The target is an antibiotic biosynthesis monooxygenase from Rhodospirillales, or possibly one domain of it. Its binding site spans a helical surface from Ile75 to Thr93, a loop holding Gln94 and Asp96, and strands carrying Gln12, Val14, Arg101, Gly103, Ile104 and Arg105. All the structures and outcomes here are computed, not measured.

Target sequence: MTGKSMAQGVWQLVRVEVRPDLVEAFLEVQGANAAGSRQEPGCERFQVARARGEEQPGGPAIFYFWEEFRDEAAIDAHRQAPHFQAWKRWLETQPDGAVTRKGIRLEPTGI

Starting nanobody sequence: EVQLVESGGGLVQPGGSLRLSCAASGYTVSNIDVGWYRQAPGKGREFVAAIFWNGNTDYADSVKGRFTISRDNSKNTVYLQMNSLRAEDTAVYYCAAPPRDNTFTTYWGQGTQVTVSS

The predicted pose of the binder on its target:
């Protein structure tokens, strides 16, 4: 097989909208998640950024996560990590609609 | 078309036991993480217990040693065995499952009431 991705991982782009009054708490829990994720053997990159240019007055704060994992097993391990579970459970206990997340799985092109 | 149906709630004396069920349809519970959350009147929703795709479990500190989460793949059902119940366990209990798509829209059941009163 030639043309298969070689030495490629599974990448993920995550978009998160955060109600403005929750931004400080979000950054605290996500900061811990990002720091813990970077220590995982199968996590090759984990970056969190704010998209101020996409935000509207009176609207939510908008964040993007860029995540690179070695393979599907690495993502599975990540999902059970204490730092990820703290983030997920914080999210699940916020008022409905106060924090929303959408993720997209990506395949590196190799270029 | 995912449905989660909780059952098994009720009125119980302190120190008693209840077993909650979360029956899934349109979703296979054997390969996903399933969680239980609860919400008491006037309070925020809080995490109770989770069972992961590989069978590992986790619990909130307030329920460790008293509650046990388990899964029966043949019935496509997740259970929460609640022992040594206390008044502070009174709440509506919800099961939760992850989305099948890339949205982070958790599927929630309708909830089952647990009331612990002396």
């Amino acid at each position: 097989m030639t043309g298969k991705s070689m030495a490629q991982g599974v990448w993920q782009l995550v978009r998160v909208e955060v109600r403005p009054d929750l931004v400080e708490a979000f950054l605290e829990v996500q900061g811990a998640n990002a720091a813990g994720s970077r220590q995982e053997p199968g996590c090759e990159r984990f970056q969190v950024a704010r998209a101020r240019g996409e935000e509207q007055p009176g609207g939510p704060a908008i964040f993007y996560f860029w995540e690179e994992f070695r393979d599907e097993a690495a993502i599975d391990a990540h999902r059970q990590a204490p730092h990820f579970q703290a983030w997920k459970r914080w999210l699940e206990t916020q008022p409905d609609g106060a924090v929303t997340r959408k993720g997209i799985r990506l395949e590196p092109t190799g270029i | 078309e995912v449905q989660l149906v909780e059952s098994g709630g009720g009125l119980v004396q302190p120190g008693g036991s209840l077993r909650l069920s979360c029956a899934a349809s349109g979703y296979t519970v054997s390969n996903i993480d399933v969680g239980w959350y609860r919400q008491a009147p006037g309070k925020g929703r809080e995490f109770v217990a989770a069972i992961f795709w590989n069978g590992n479990t986790d619990y909130a500190d307030s329920v460790k040693g008293r509650f046990t989460i388990s899964r029966d793949n043949s019935k496509n059902t997740v259970y929460l065995q609640m022992n040594s119940l206390r008044a502070e366990d009174t709440a509506v209990y919800y099961c939760a499952a992850p989305p099948r798509d890339n949205t982070f829209t958790t599927y929630w059941g309708q909830g089952t009431q647990v009331t612990v009163s002396s």

Numbering runs sequentially along each chain, with no antibody scheme. In the starting model, the nanobody's CDR2 lies against the target's helical surface and CDR3 reaches the strands. Framework residues Tyr37, Arg45, Phe47 and Trp108 cover the target's Arg89, Glu92, Thr93 and Asp96 between them. Each trial mutates the nanobody and is compared with the best design so far, initially the starting one.

The first trial is Asp58Thr/Thr103Ile/Phe104Leu. In CDR2, Asp58 forms a salt bridge with the target's Arg89. In CDR3, Thr103 grazes the target's Arg101 and Lys102, and Phe104 packs against that same arginine. The combination is expected to reduce affinity sharply. No reliable pose emerges, and although the missing salt bridge is a suspect, the three mutations cannot be separated.

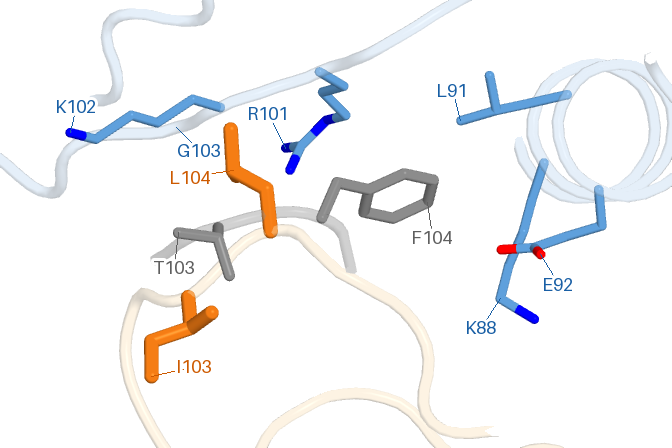
Phe104Leu and Thr103Ile overlaid on the earlier pose near Glu92, Arg101 and Lys102, with old side chains in gray, new ones in orange and target residues in blue. In every panel, a dashed line is a polar contact in that particular model; the discussion ignores those that don't recur across predictions.

Asp58Ala changes only the residue that packs and pairs with the target's Arg89. The result is a large predicted loss. The model cannot place this variant with confidence, but alanine has neither charge nor reach, which suggests that the salt bridge helps anchor CDR2.

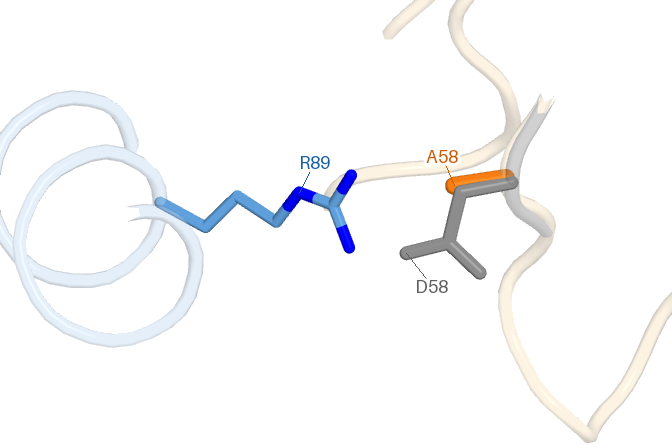
Asp58Ala overlaid on the earlier pose beside the target's Arg89.

Phe104Trp/Thr106Gln enlarges two CDR3 residues: Phe104, on the target's Arg101, and Thr106, which packs against and hydrogen-bonds to the target's Glu92. The pair is predicted to be damaging. The pose becomes uncertain, and either side chain might be too big for its place.

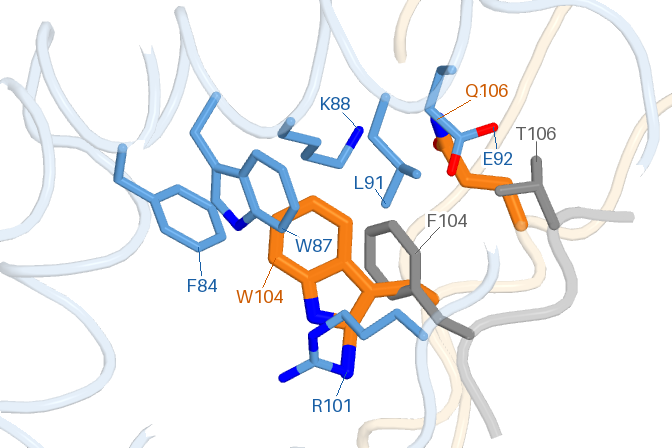
Phe104Trp and Thr106Gln near the target's Lys88, Glu92 and Arg101.

Next comes Phe52Tyr/Asn54Tyr in CDR2. Phe52 rests on the target's Gln80 and Gln85, while Asn54 hydrogen-bonds to Gln80. Affinity is expected to fall steeply. There is no dependable pose to inspect, though the added bulk could crowd the glutamines and disrupt the hydrogen bond.

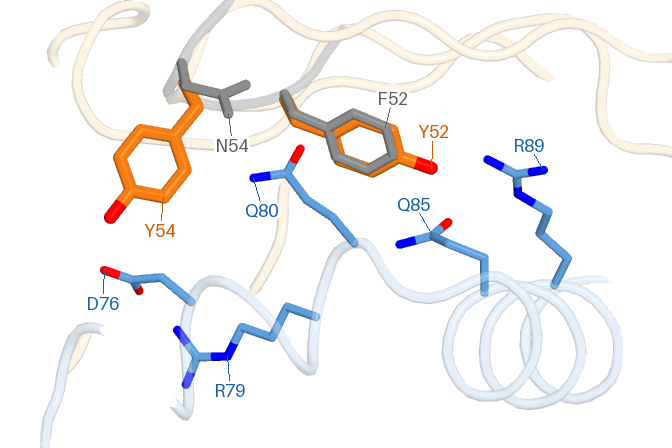
Phe52Tyr and Asn54Tyr overlaid on the earlier pose near the target's Gln80 and Gln85.

Phe52Glu/Asn54Thr/Phe104Tyr revisits those two contacts with the target's glutamines, along with the CDR3 ring on its Arg101. This is predicted to be very damaging, and the binding mode is unresolved. Trading an aromatic face for a carboxylate may sacrifice packing, but the other mutations could contribute too.

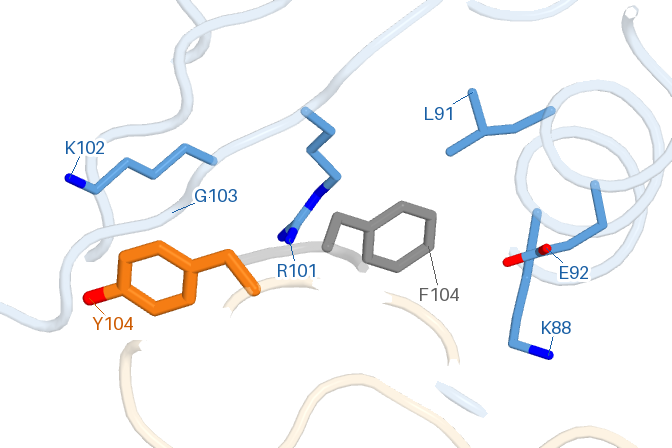
Phe104Tyr overlaid on the earlier pose near the target's Glu92, Arg101 and Lys102.

Asn54Val/Asp58Ser replaces the partners of the target's Gln80 and Arg89 together. A large predicted loss follows, with no trustworthy pose. Valine's side chain cannot hydrogen-bond and serine cannot form a salt bridge, so both polar links are probably gone.

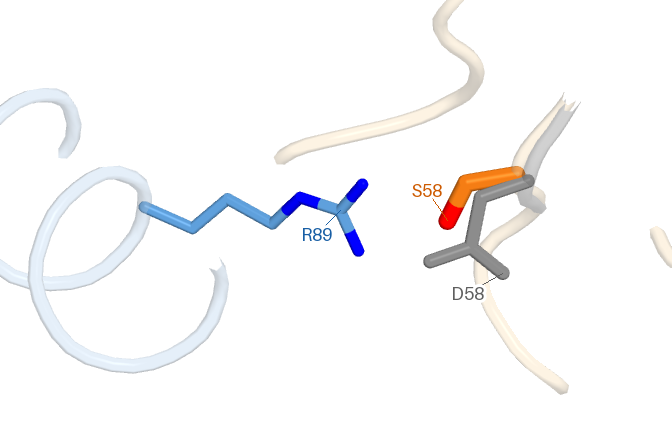
Asp58Ser overlaid on the earlier pose beside the target's Arg89.

Phe52Ile swaps the ring lying on the target's Gln80 and Gln85 for a branched aliphatic group. It is expected to reduce affinity. The pose is uncertain, but hydrophobicity alone seems insufficient here, perhaps because a flat ring covers the glutamines better.

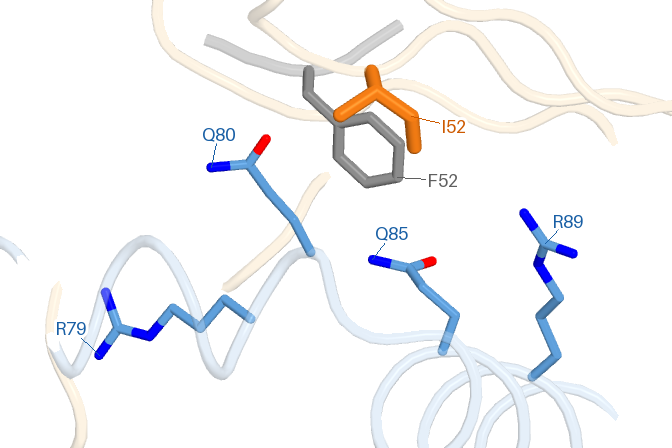
Phe52Ile near the target's Gln80 and Gln85.

Asn56Ile alters another CDR2 residue that hydrogen-bonds to the target's Gln80. On its own, it brings a large predicted loss and leaves no convincing pose. Isoleucine is similar in size but has no amide, so the hydrogen bond is likely to matter.

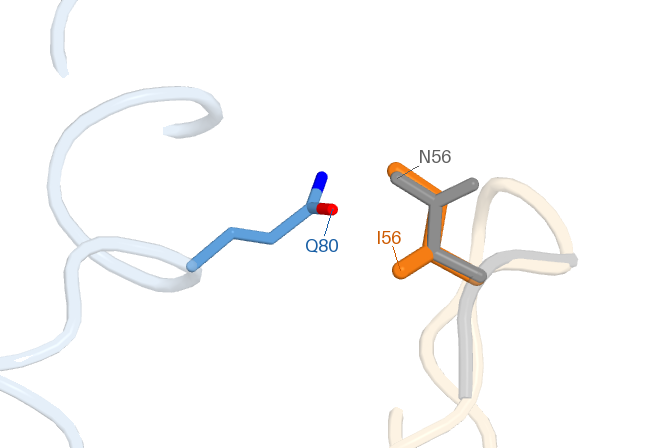
Asn56Ile overlaid on the earlier pose beside the target's Gln80.

Phe52Tyr/Asn102Leu adds a hydroxyl to the ring on the target's glutamines and changes CDR3's Asn102, which packs on the target's Ile104 and makes a backbone-to-backbone hydrogen bond with its Gly103. The pair is expected to reduce affinity greatly. Leucine could in principle keep both contacts, and without a reliable pose the cause stays unclear.

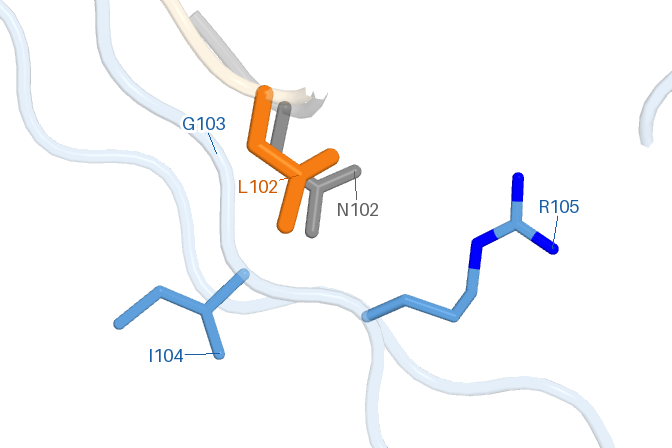
Asn102Leu near the target's Gly103, Ile104 and Arg105.

In Ala50Glu/Asp58Trp/Asn102Leu, the first two positions face the target's Arg89, Ala50 only brushing it and Asp58 pairing with it. Asn102 lies along the target's Gly103 and Ile104. The set is predicted to be severely damaging, and its placement is unresolved. A new carboxylate at position 50 apparently cannot make up for the other changes.

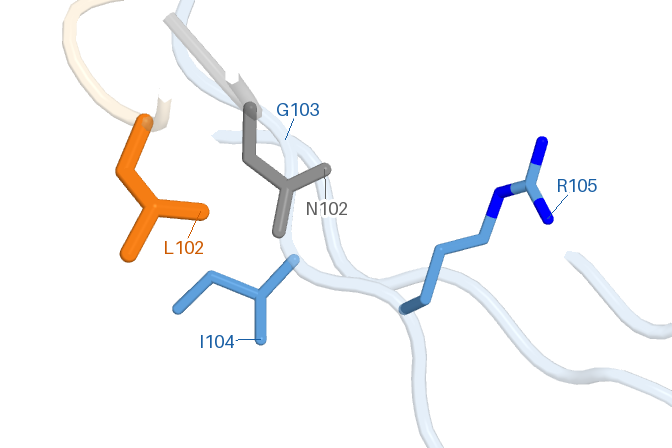
Asn102Leu overlaid on the earlier pose near the target's Gly103, Ile104 and Arg105.

Asp58Ser now appears alone, putting a small hydroxyl group in place of the charge that meets the target's Arg89. The predicted loss is large, again without a dependable pose. As serine fares like alanine, the position seems to need aspartate's charge and not merely polarity.

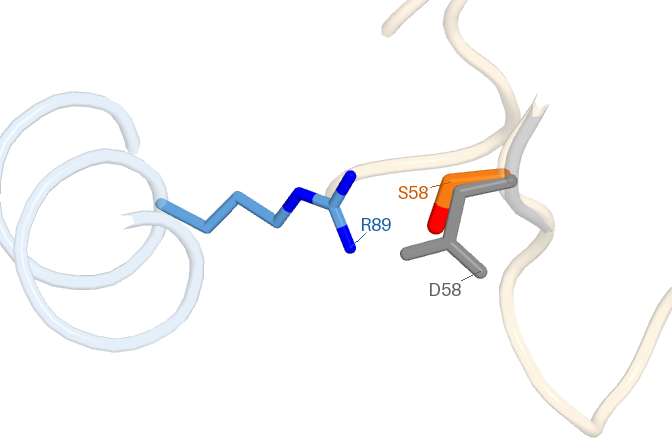
Asp58Ser on its own, overlaid on the earlier pose beside the target's Arg89.

Thr103Pro changes a CDR3 residue that only skims the target's Arg101 and Lys102. It is expected to enhance affinity greatly, and the variant becomes the best design so far. Proline itself makes only light contact with the target's Arg79, Arg101 and Arg105. Its neighbors shift, however: Phe104 gains packing on the target's Val14 and Ile104, while Asn102 loses its backbone bond to Gly103. In this setting, proline may favor a loop shape that seats Phe104 against the strands.

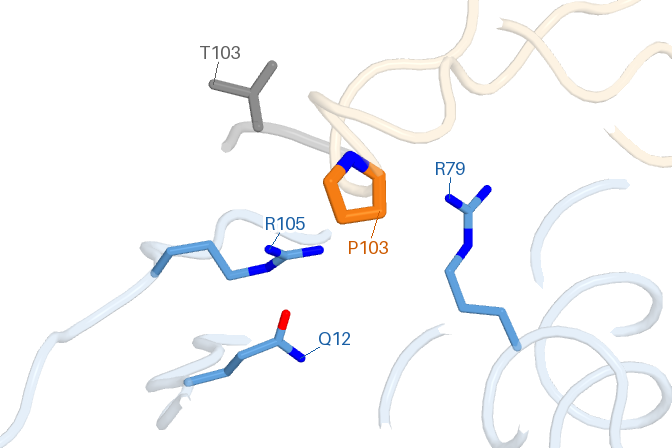
Thr103Pro near the target's Gln12, Arg79 and Arg105, with the old binder overlaid on the new pose.

Building on that design, Pro98Glu/Phe104Leu makes two more CDR3 changes. Pro98 has no consistent target contact, while Phe104 now packs on the target's Gln12, Val14, Arg101, Gly103 and Ile104. The pair gives a predicted gain and is carried forward. Glu98 forms salt bridges with the target's Arg79, Lys88 and Arg101, and the smaller Leu104 keeps the packing on Val14, Gly103 and Ile104. An acid among these basic residues is the likelier source of the gain, though neither mutation is tested alone.

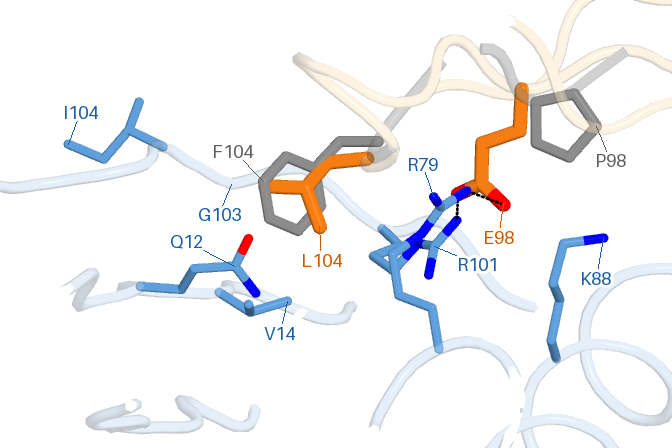
Pro98Glu and Phe104Leu among the target's Val14, Arg79, Lys88, Arg101 and Ile104.

Asn54Gln/Asn56Lys/Asp58Tyr returns to CDR2, where the asparagines hydrogen-bond to the target's Gln80 and the aspartate pairs with its Arg89. Affinity is expected to drop sharply. Gln54 keeps its hydrogen bond, but Lys56 only brushes Gln80, and Tyr58 only brushes Gln80 and Arg89. The lost polar links probably explain it, in line with the single mutations at 56 and 58.

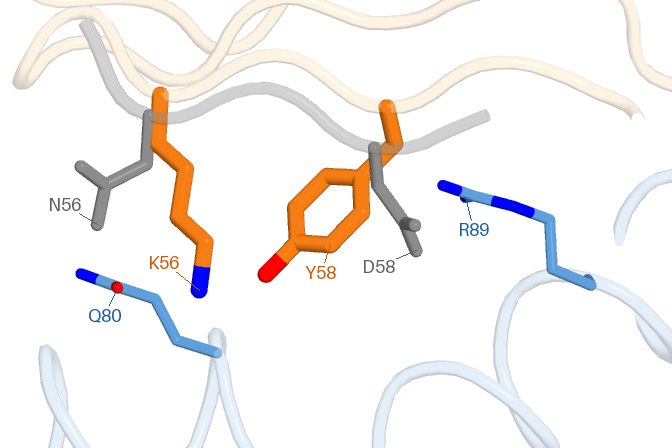
Asp58Tyr and Asn56Lys beside the target's Gln80 and Arg89.

Thr106Ala trims the side chain that packs against and hydrogen-bonds to the target's Glu92. This is predicted to be damaging. Alanine hardly reaches the glutamate, suggesting that threonine's hydroxyl and close fit are worth keeping.

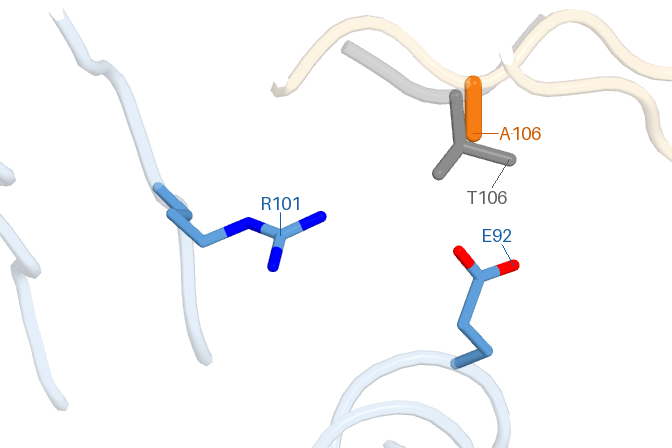
Thr106Ala near the target's Glu92 and Arg101.

Pro103Phe replaces the proline, which in the best design so far packs on the target's Arg79 and Arg105. It is predicted to be tolerated, with no real change, so proline stays. The phenylalanine lies on the target's Gln12, Val14, Gly103 and Ile104 instead. One set of contacts seems to offset the other, and proline is evidently not essential in this version of the loop.

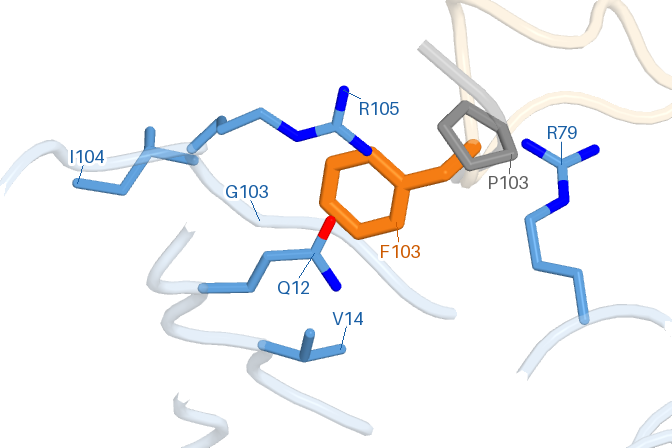
Pro103Phe near the target's Gln12, Val14, Arg79, Ile104 and Arg105.

Asn54Glu/Arg100Tyr changes a hydrogen-bond partner of the target's Gln80 and a CDR3 arginine that forms a salt bridge with the target's Asp76. The outcome is a large predicted loss. Glu54 pairs with the target's Arg79 but also sits close to the like-charged Asp76. Tyr100 makes a backbone hydrogen bond to the target's Arg105 and gives up the salt bridge. Asp76 thus loses a positive partner and gains a negative neighbor, and either could be costly.

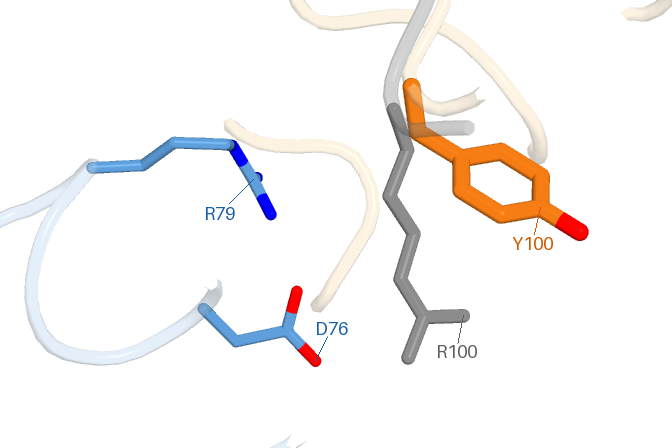
Arg100Tyr near the target's Asp76 and Arg79.

Arg100Lys/Pro103Glu/Leu104Phe involves three CDR3 positions. Arg100 pairs with the target's Asp76, Pro103 packs on its Arg79 and Arg105, and Leu104 covers its Val14, Gly103 and Ile104. The combination is predicted to be advantageous and becomes the best design so far.

Lys100 keeps the salt bridge and adds backbone hydrogen bonds to the target's Arg79 and Arg105. Glu103 forms salt bridges with both arginines, a hydrogen bond to the target's Gln12 and a backbone bond to its Arg101. The restored Phe104 extends the packing to Gln12 and Arg101, while Glu98 loses its bridge to Arg79. Better charge matching and broader packing may both help, but no one mutation can take the credit.

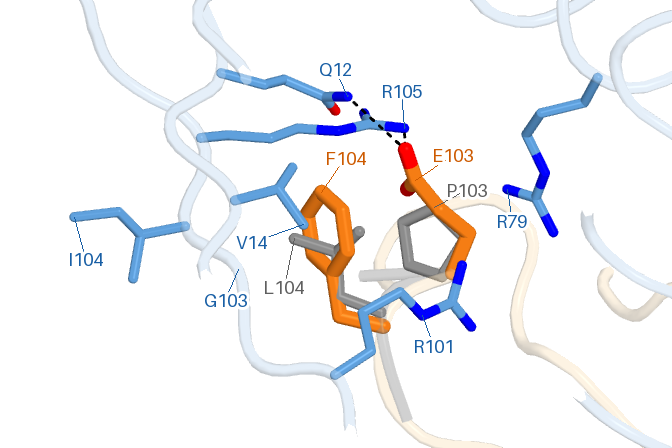
Leu104Phe and Pro103Glu among the target's Gln12, Val14, Arg79, Arg101, Ile104 and Arg105.

Trp53Tyr/Lys100Arg/Glu103Thr alters the CDR2 ring packed on the target's Asp76, the lysine paired with that aspartate, and the glutamate bridging the target's Arg79 and Arg105. Predicted affinity is essentially unchanged, and the mutations are not kept. Tyr53 and Arg100 preserve the contacts with Asp76. Thr103 retains packing on Arg79 and the backbone bond to Arg101, but has no salt bridges. Those bridges may therefore be dispensable, unless the other mutations compensate.

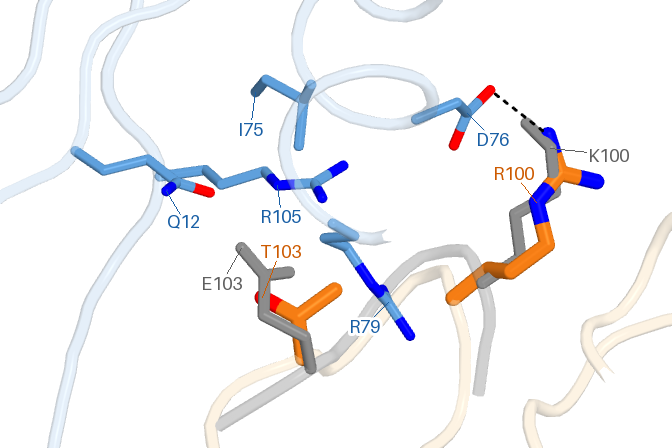
Glu103Thr and Lys100Arg near the target's Gln12, Asp76, Arg79 and Arg105.

The best design overall carries Pro98Glu/Arg100Lys/Thr103Glu relative to the start, with position 104 back to phenylalanine. Its interface is modelled with confidence, and it represents a large predicted gain over the starting nanobody.

Final nanobody sequence: EVQLVESGGGLVQPGGSLRLSCAASGYTVSNIDVGWYRQAPGKGREFVAAIFWNGNTDYADSVKGRFTISRDNSKNTVYLQMNSLRAEDTAVYYCAAEPKDNEFTTYWGQGTQVTVSS

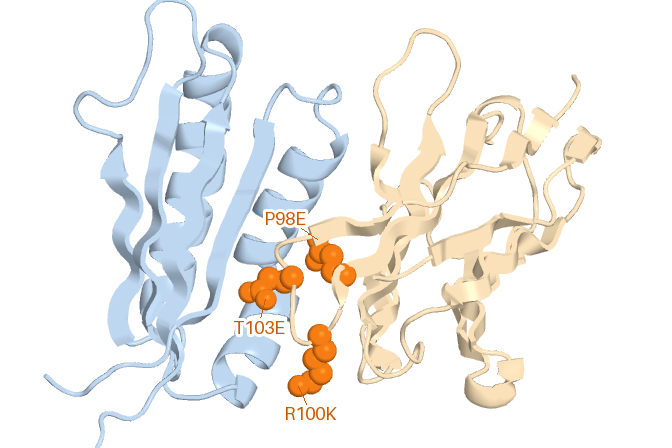
The final complex, with the target in pale blue, the nanobody in pale orange and the side chains that differ from the start as orange spheres.

For this target, the predictions favor a binder that keeps its contacts with the helical surface: aspartate at 58 for the target's Arg89, asparagine at 56 for Gln80, phenylalanine at 52 over Gln80 and Gln85, and threonine at 106 for Glu92. Single mutations support each of these. Asn54 looks worth keeping too, though it is only ever changed alongside other residues, and position 53 appears to accept tryptophan or tyrosine. The framework contacts persist but are untested.

In CDR3, the predictions favor an acid at 98 facing the target's Lys88 and Arg101, lysine or arginine at 100 for Asp76, and phenylalanine or leucine at 104 over Val14 and Ile104. Position 103 is more permissive once the loop is seated on the strands, with proline, phenylalanine, glutamate and threonine each fitting in some context. They disfavor neutralizing Asp58, replacing Asn56 with a hydrophobe, and removing the ring at 52 or the hydroxyl at 106. More tentatively, they argue against stripping the positive partner from the target's Asp76 or placing another acid beside it.